Side-chain requirements of a minibinder against a sporulation-control protein

The target was a sporulation-control protein from Bacillales, represented by a sequence that may cover only one of its domains. The site modelled for the binder consisted mainly of β-strands, together with neighbouring loop residues.

Target sequence: MILRKYMALVGIGSAKIDLILEKDIYRPGELVKGNFLVKGGTIEQQLKRIDCDLVKTCEGDKTEEEIIDSVTIFTSKLIESDATNQVPFTFRLPLTMQPAISASYRFQSRLAFKQGVESLDHDVIQVIAVNDSV

The starting design was a helical minibinder of 66 residues: DFIERGKATPEQLERAAEIVSKQPDTDAYMQYLQARVQGNPDARRLLIRIHNRALELIEEERRRNR

Computed backbone of the complex, before any changes:
Amino acid sequence: MILRKYMALVGIGSAKIDLILEKDIYRPGELVKGNFLVKGGTIEQQLKRIDCDLVKTCEGDKTEEEIIDSVTIFTSKLIESDATNQVPFTFRLPLTMQPAISASYRFQSRLAFKQGVESLDHDVIQVIAVNDSV
Amino acid sequence: DFIERGKATPEQLERAAEIVSKQPDTDAYMQYLQARVQGNPDARRLLIRIHNRALELIEEERRRNR
Repeated sequence: MILRKYMALVGIGSAKIDLILEKDIYRPGELVKGNFLVKGGTIEQQLKRIDCDLVKTCEGDKTEEEIIDSVTIFTSKLIESDATNQVPFTFRLPLTMQPAISASYRFQSRLAFKQGVESLDHDVIQVIAVNDSV
Repeated sequence: DFIERGKATPEQLERAAEIVSKQPDTDAYMQYLQARVQGNPDARRLLIRIHNRALELIEEERRRNR
């Protein structure tokens, strides 16, 4: 079927990424653990790496986003059509992160393929400064 | 080391990419390098550039061996 080939040329039907975390509430400096689920699209694609940014959004008159740290997973995994692959994820949160009252945080993930097509996903987390009980 | 500083001349980048391209497991080698510079965004960006160039070198060598 020729349609599948044309869709791949424009990135339609590319693999998807989702980040599955063990929890959604963290302290500054904590080690975040989880897995990326990479679900194959309509054709097989050669994965080159996964980039994951920790993005801070500040409350204010304008929504401003800042990448405060990033991690890259170098992997040469062949993503087969409609297959699901897991890639382990760890990320050390900076000690300097502010409590969620003044900022919100998320991970922003990108698949980079050898062919140059990228797939983007967003997974929101909350980071709070959890003090001992009052 | 220039990788830890996150700055490289074109010659340093090319040399680093050649070293990476000759590793038996480029993925493992890149993860090793990233672990040593964790928390340095300039170093991470430089490693990505080195990796991209190394992949080009591997592909060039494969074509030459046809």

In the starting complex, the binder's second and third helices lay against target residues S70 to S76, and the third also reached target K48, R49 and K114. Each candidate was made from the best design so far, the incumbent, and compared with it. All structures were predicted, and every outcome was computed from their interfaces rather than measured.

The binder substitution I48D ranked lower than the starting design and was set aside. In the third helix, I48 had rested against target R49 and F74, whereas the aspartate variant could not be placed reliably on the target. A short, charged side chain probably could not replace the nonpolar surface beside the phenyl ring, even with an arginine nearby.

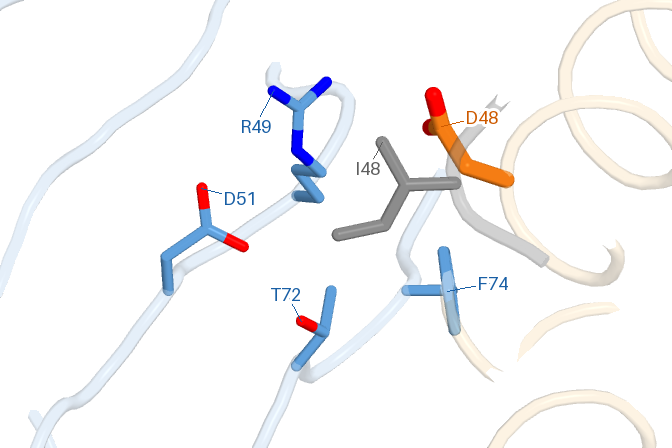
Binder substitution I48D is shown with the old side chain in gray, the new one in orange, and target R49, D51, T72 and F74 in blue. Only one of the repeated predictions is pictured each time, with dashes for its possible hydrogen bonds; some don't hold up in repeat predictions, and the text doesn't count them.

Q31N, in the second helix, scored far above the starting design and became the incumbent. Both amides hydrogen-bonded to the backbone of target F74, but asparagine also packed against that residue. Binder Q34 and Q38 gained contact with target V71, and Q38 bonded to target D69, although Q34 lost its bond to the backbone of target T72. The shorter side chain may have let the helix settle closer to the strand.

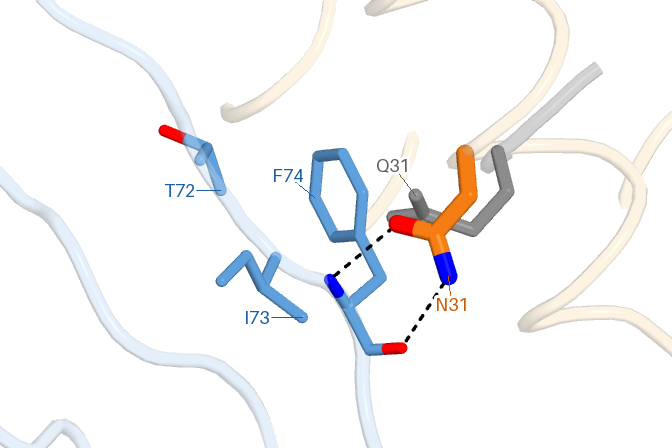
Q31N is shown with target T72, I73 and F74.

The predicted effect of F2E+N52D was negative, and neither substitution was kept. Binder position 2 had no stable target contact in either form, while position 52 exchanged a hydrogen bond to target K48 for salt bridges with target K48 and R49. Such ion pairs do not always repay the cost of shedding water, but the loss could not be assigned to either substitution alone.

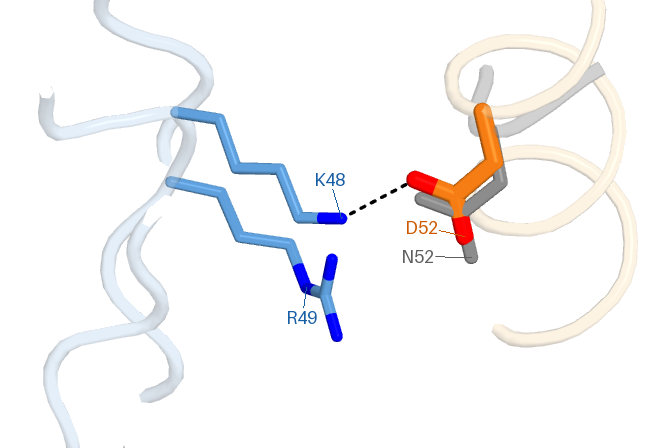
N52D is shown with target K48 and R49.

D1S ranked higher than the incumbent and was carried forward. Neither aspartate nor serine at the binder's N-terminus made lasting contact with the target, so the contacts did not explain the gain.

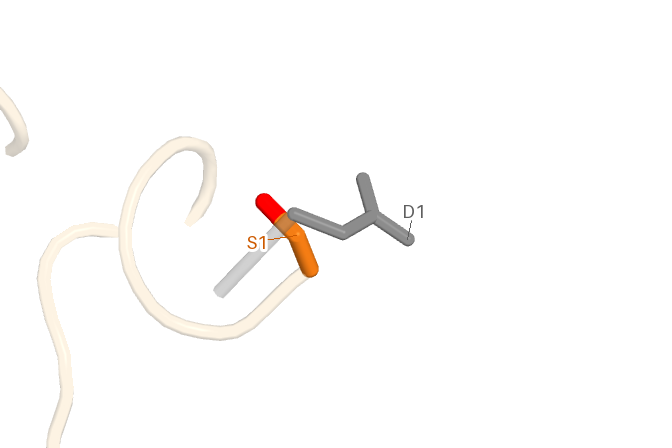
D1S is shown with no target residue close enough to draw.

D27Y+I48M scored far below the incumbent and was discarded. Binder D27 had lain against target F74, T75 and S76 and hydrogen-bonded to S76, while binder I48 had met target R49 and F74. With both replaced, the prediction gave no dependable binding arrangement. A bulky ring beside the target loop or the loss of isoleucine's branched shape could have contributed, but the two were not separated.

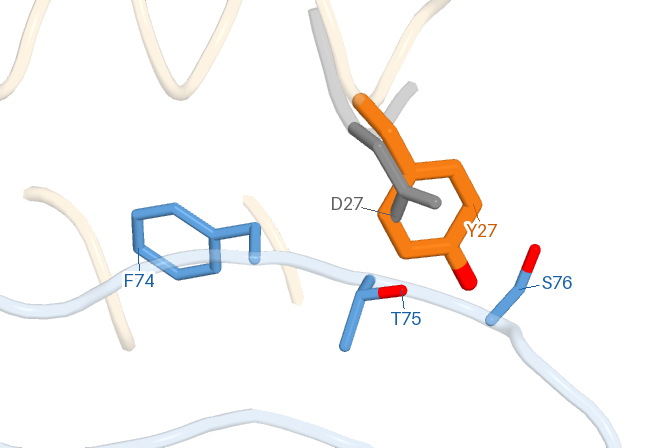
D27Y is shown with target F74, T75 and S76.

Q38M was expected to hurt binding and was not retained. From the loop between the second and third helices, binder Q38 had touched target V71 and hydrogen-bonded to target D69 and the backbone of target R92. Methionine, which lacks the amide, held none of these contacts. A restored bond from binder Q34 to the backbone of target T72 apparently did not compensate.

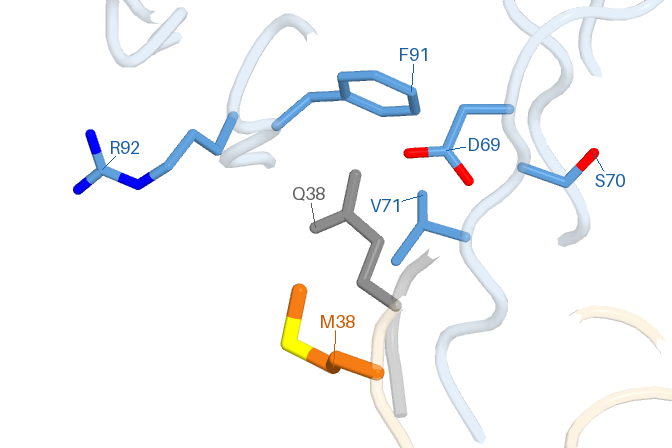
Q38M is shown with target D69, S70, V71, F91 and R92.

L47Y ranked about level with the incumbent, which stayed in place. Leucine and tyrosine at this third-helix position both only grazed target F74, so the larger ring seemed to add no useful packing. A close approach between the positive charges of binder R62 and target K114 disappeared without evident benefit.

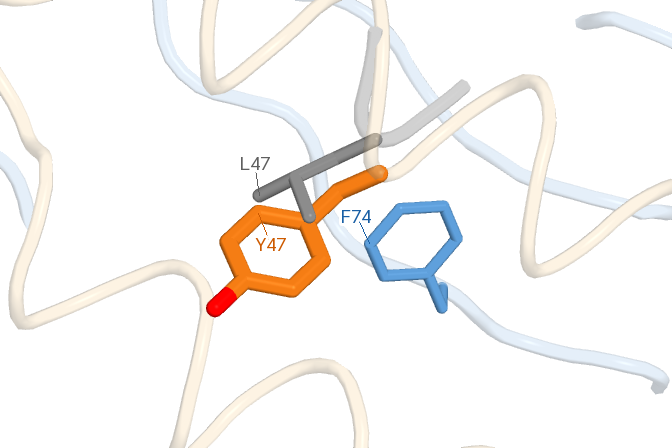
L47Y is shown with target F74.

For D27L the predicted effect was roughly neutral, and aspartate was kept. Leucine gave up the hydrogen bonds to the side chain and backbone of target S76 but still fitted against target F74, T75 and S76. This suggested that the bonds were dispensable when a side chain of similar shape preserved the packing.

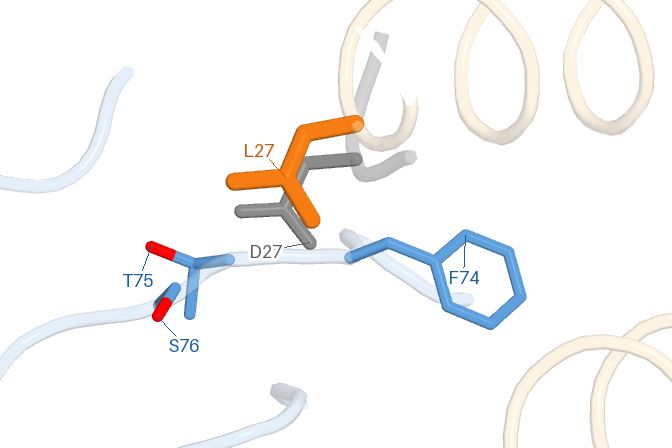
D27L is shown with target F74, T75 and S76.

D27G ranked far lower than the incumbent and was dropped. Glycine only brushed target F74 and T75, and binder Q38 lost its bond to the backbone of target R92. Set beside the leucine result, this pointed to packing as the main contribution of position 27, although glycine may also have destabilized the second helix.

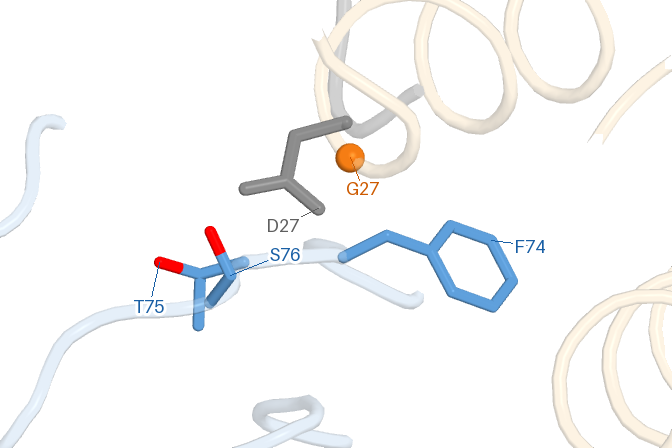
D27G is shown with target F74, T75 and S76.

N31A had a strongly negative predicted effect, leaving the incumbent unchanged. Asparagine had both packed against target F74 and bonded to its backbone, whereas alanine made no persistent contact. The bond from binder Q38 to target R92 was again lost. A methyl group was presumably too short to reach the strand, and it offered the backbone no polar partner.

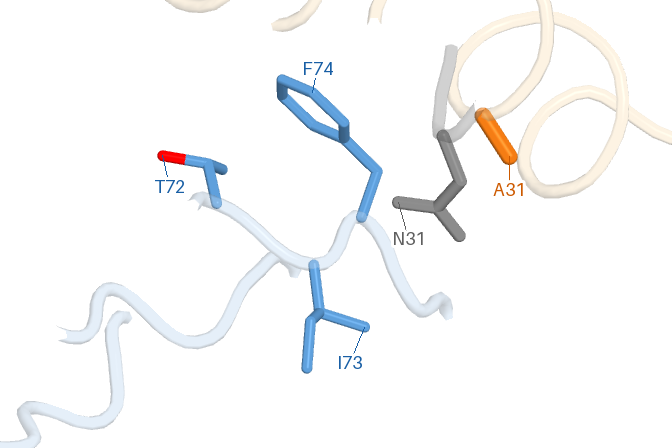
N31A is shown with target T72, I73 and F74.

The candidate carrying Q34R scored below the incumbent and was not adopted. Arginine preserved this second-helix position's contacts with target V71 and F74 and added a hydrogen bond to the backbone of target T72. However, binder Q38 lost its bond to target R92, and binder R44 no longer lay against target V71. The long, charged side chain may have gained its bond at its neighbours' expense.

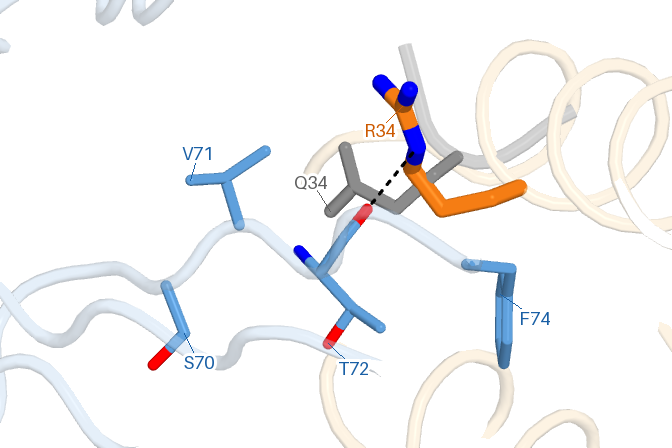
Q34R is shown with target S70, V71, T72 and F74.

Q38R scored about the same as the incumbent, so glutamine remained. Arginine stayed against target V71, formed a salt bridge with target D69, and bonded to the target backbone at S70 instead of R92. In contrast to methionine, it appeared to supply a different but comparable set of polar contacts.

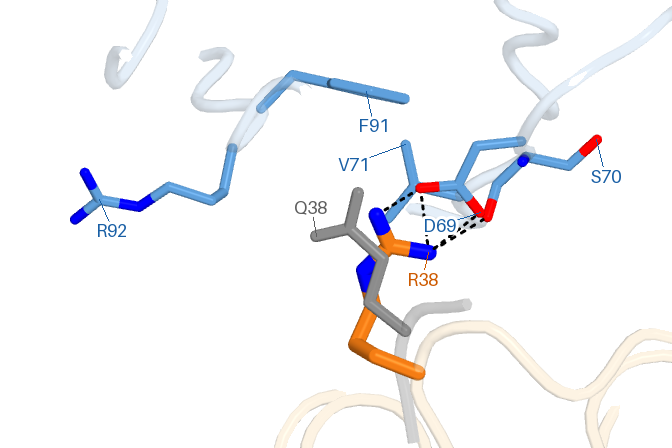
Q38R is shown with target D69, S70, V71, F91 and R92.

V20A+Y32R was expected to help binding, and this candidate became the incumbent. Neither position, in the first and second helices respectively, engaged the target consistently before or after. Elsewhere, binder L47 now packed against target F74, and binder R62 was no longer near the like charge of target K114. An indirect adjustment of the helices was plausible, though neither substitution could be credited individually.

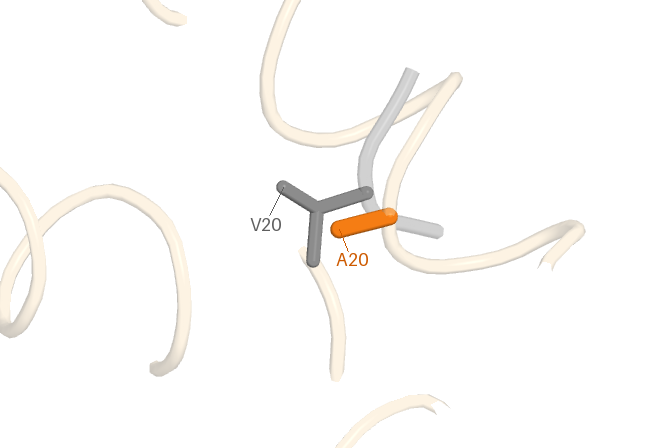
V20A is shown with no target residue near enough to draw.

R44E ranked lower than the new incumbent and was set aside. In the third helix, R44 had extended along target S70, V71 and T72 and hydrogen-bonded to T72. Glutamate lost these contacts and put a negative charge near target D69, probably adding repulsion to the loss of packing.

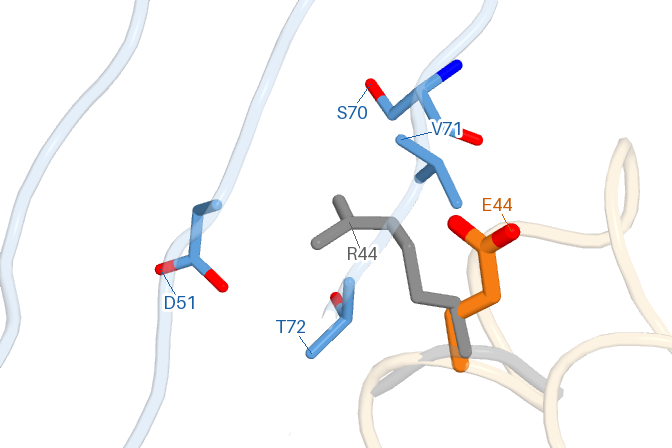
R44E is shown with target D51, S70, V71 and T72.

The predicted effect of N31Y was negative, and asparagine stayed. Tyrosine lay against target I73 and hydrogen-bonded to target T90, and binder Q34 gained contact with target V71. These contacts seemed a poor exchange for asparagine's packing and backbone bond at target F74.

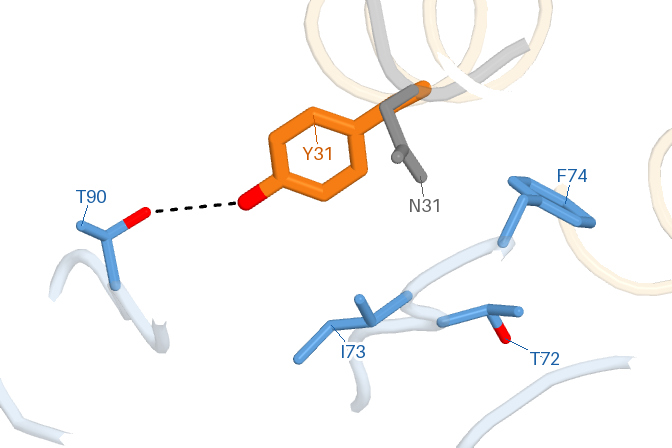
N31Y is shown with target T72, I73, F74 and T90.

R44K scored below the incumbent and was not carried forward. Lysine replaced arginine's contacts along the strand with a salt bridge to target D69 and a bond to the backbone of target S70. Binder Q34 gained packing and a backbone bond at target T72, but binder Q38 lost its hold on target D69, V71 and R92. Lysine may have competed with Q38 for the same aspartate. Since both lysine and glutamate ranked lower, arginine's reach and flat guanidinium group probably mattered beyond its charge.

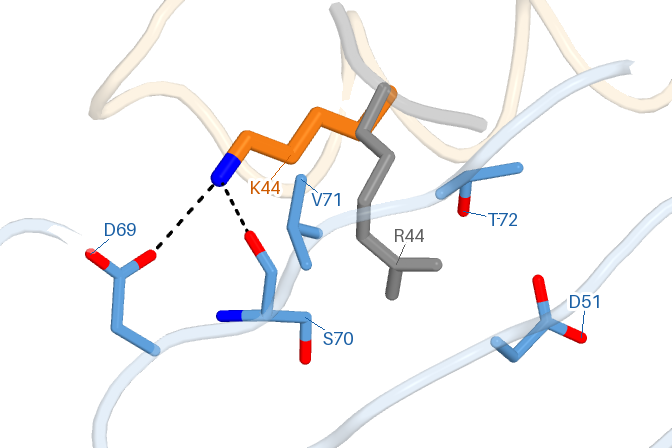
R44K is shown with target D51, D69, S70, V71 and T72.

The best design overall carried D1S+V20A+Q31N+Y32R. It ranked far higher than the starting design, and its interface was predicted with confidence.

Final sequence: SFIERGKATPEQLERAAEIASKQPDTDAYMNRLQARVQGNPDARRLLIRIHNRALELIEEERRRNR

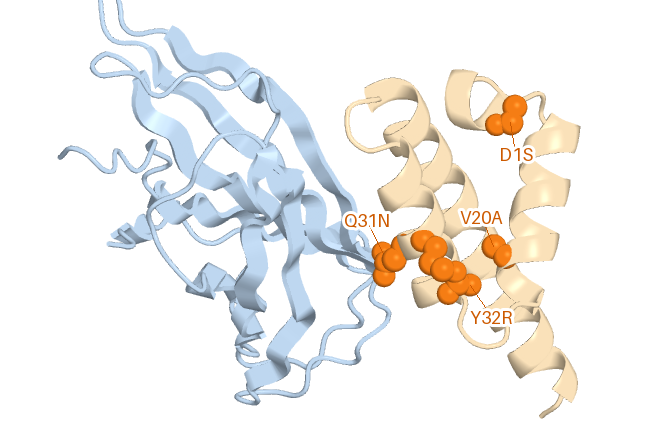
The whole final complex is shown with the target in pale blue, the binder in pale orange, and the side chains that differ from the start as orange spheres.

Taken together, the predictions favored a binder that surrounded target F74, using D27, M30, N31, L47, I48 and H51, while hydrogen-bonding along the same strand. Position 31 was best served by asparagine, whose short amide combined a backbone bond with packing. Position 27 called for a medium-sized side chain, either aspartate or leucine, and position 47 tolerated leucine or tyrosine. At position 48, nonpolar isoleucine was preferred to aspartate. Near target D69 to T72, the predictions favored a long hydrogen-bond donor at binder position 38, glutamine or arginine, and arginine at position 44. Binder N52 and L55 met target K48, although their individual contributions were not isolated.

The binder changes to avoid, on these predictions, were removing the side chain at 27, shrinking or enlarging the asparagine at 31, placing an acid at 44 or 48, and introducing arginine at 34, methionine at 38 or lysine at 44. The pairs D27Y+I48M and F2E+N52D were also disfavored. No candidate that added a salt bridge ranked higher, which suggested that this site rewarded close fit and well-placed hydrogen bonds more than extra charge pairing.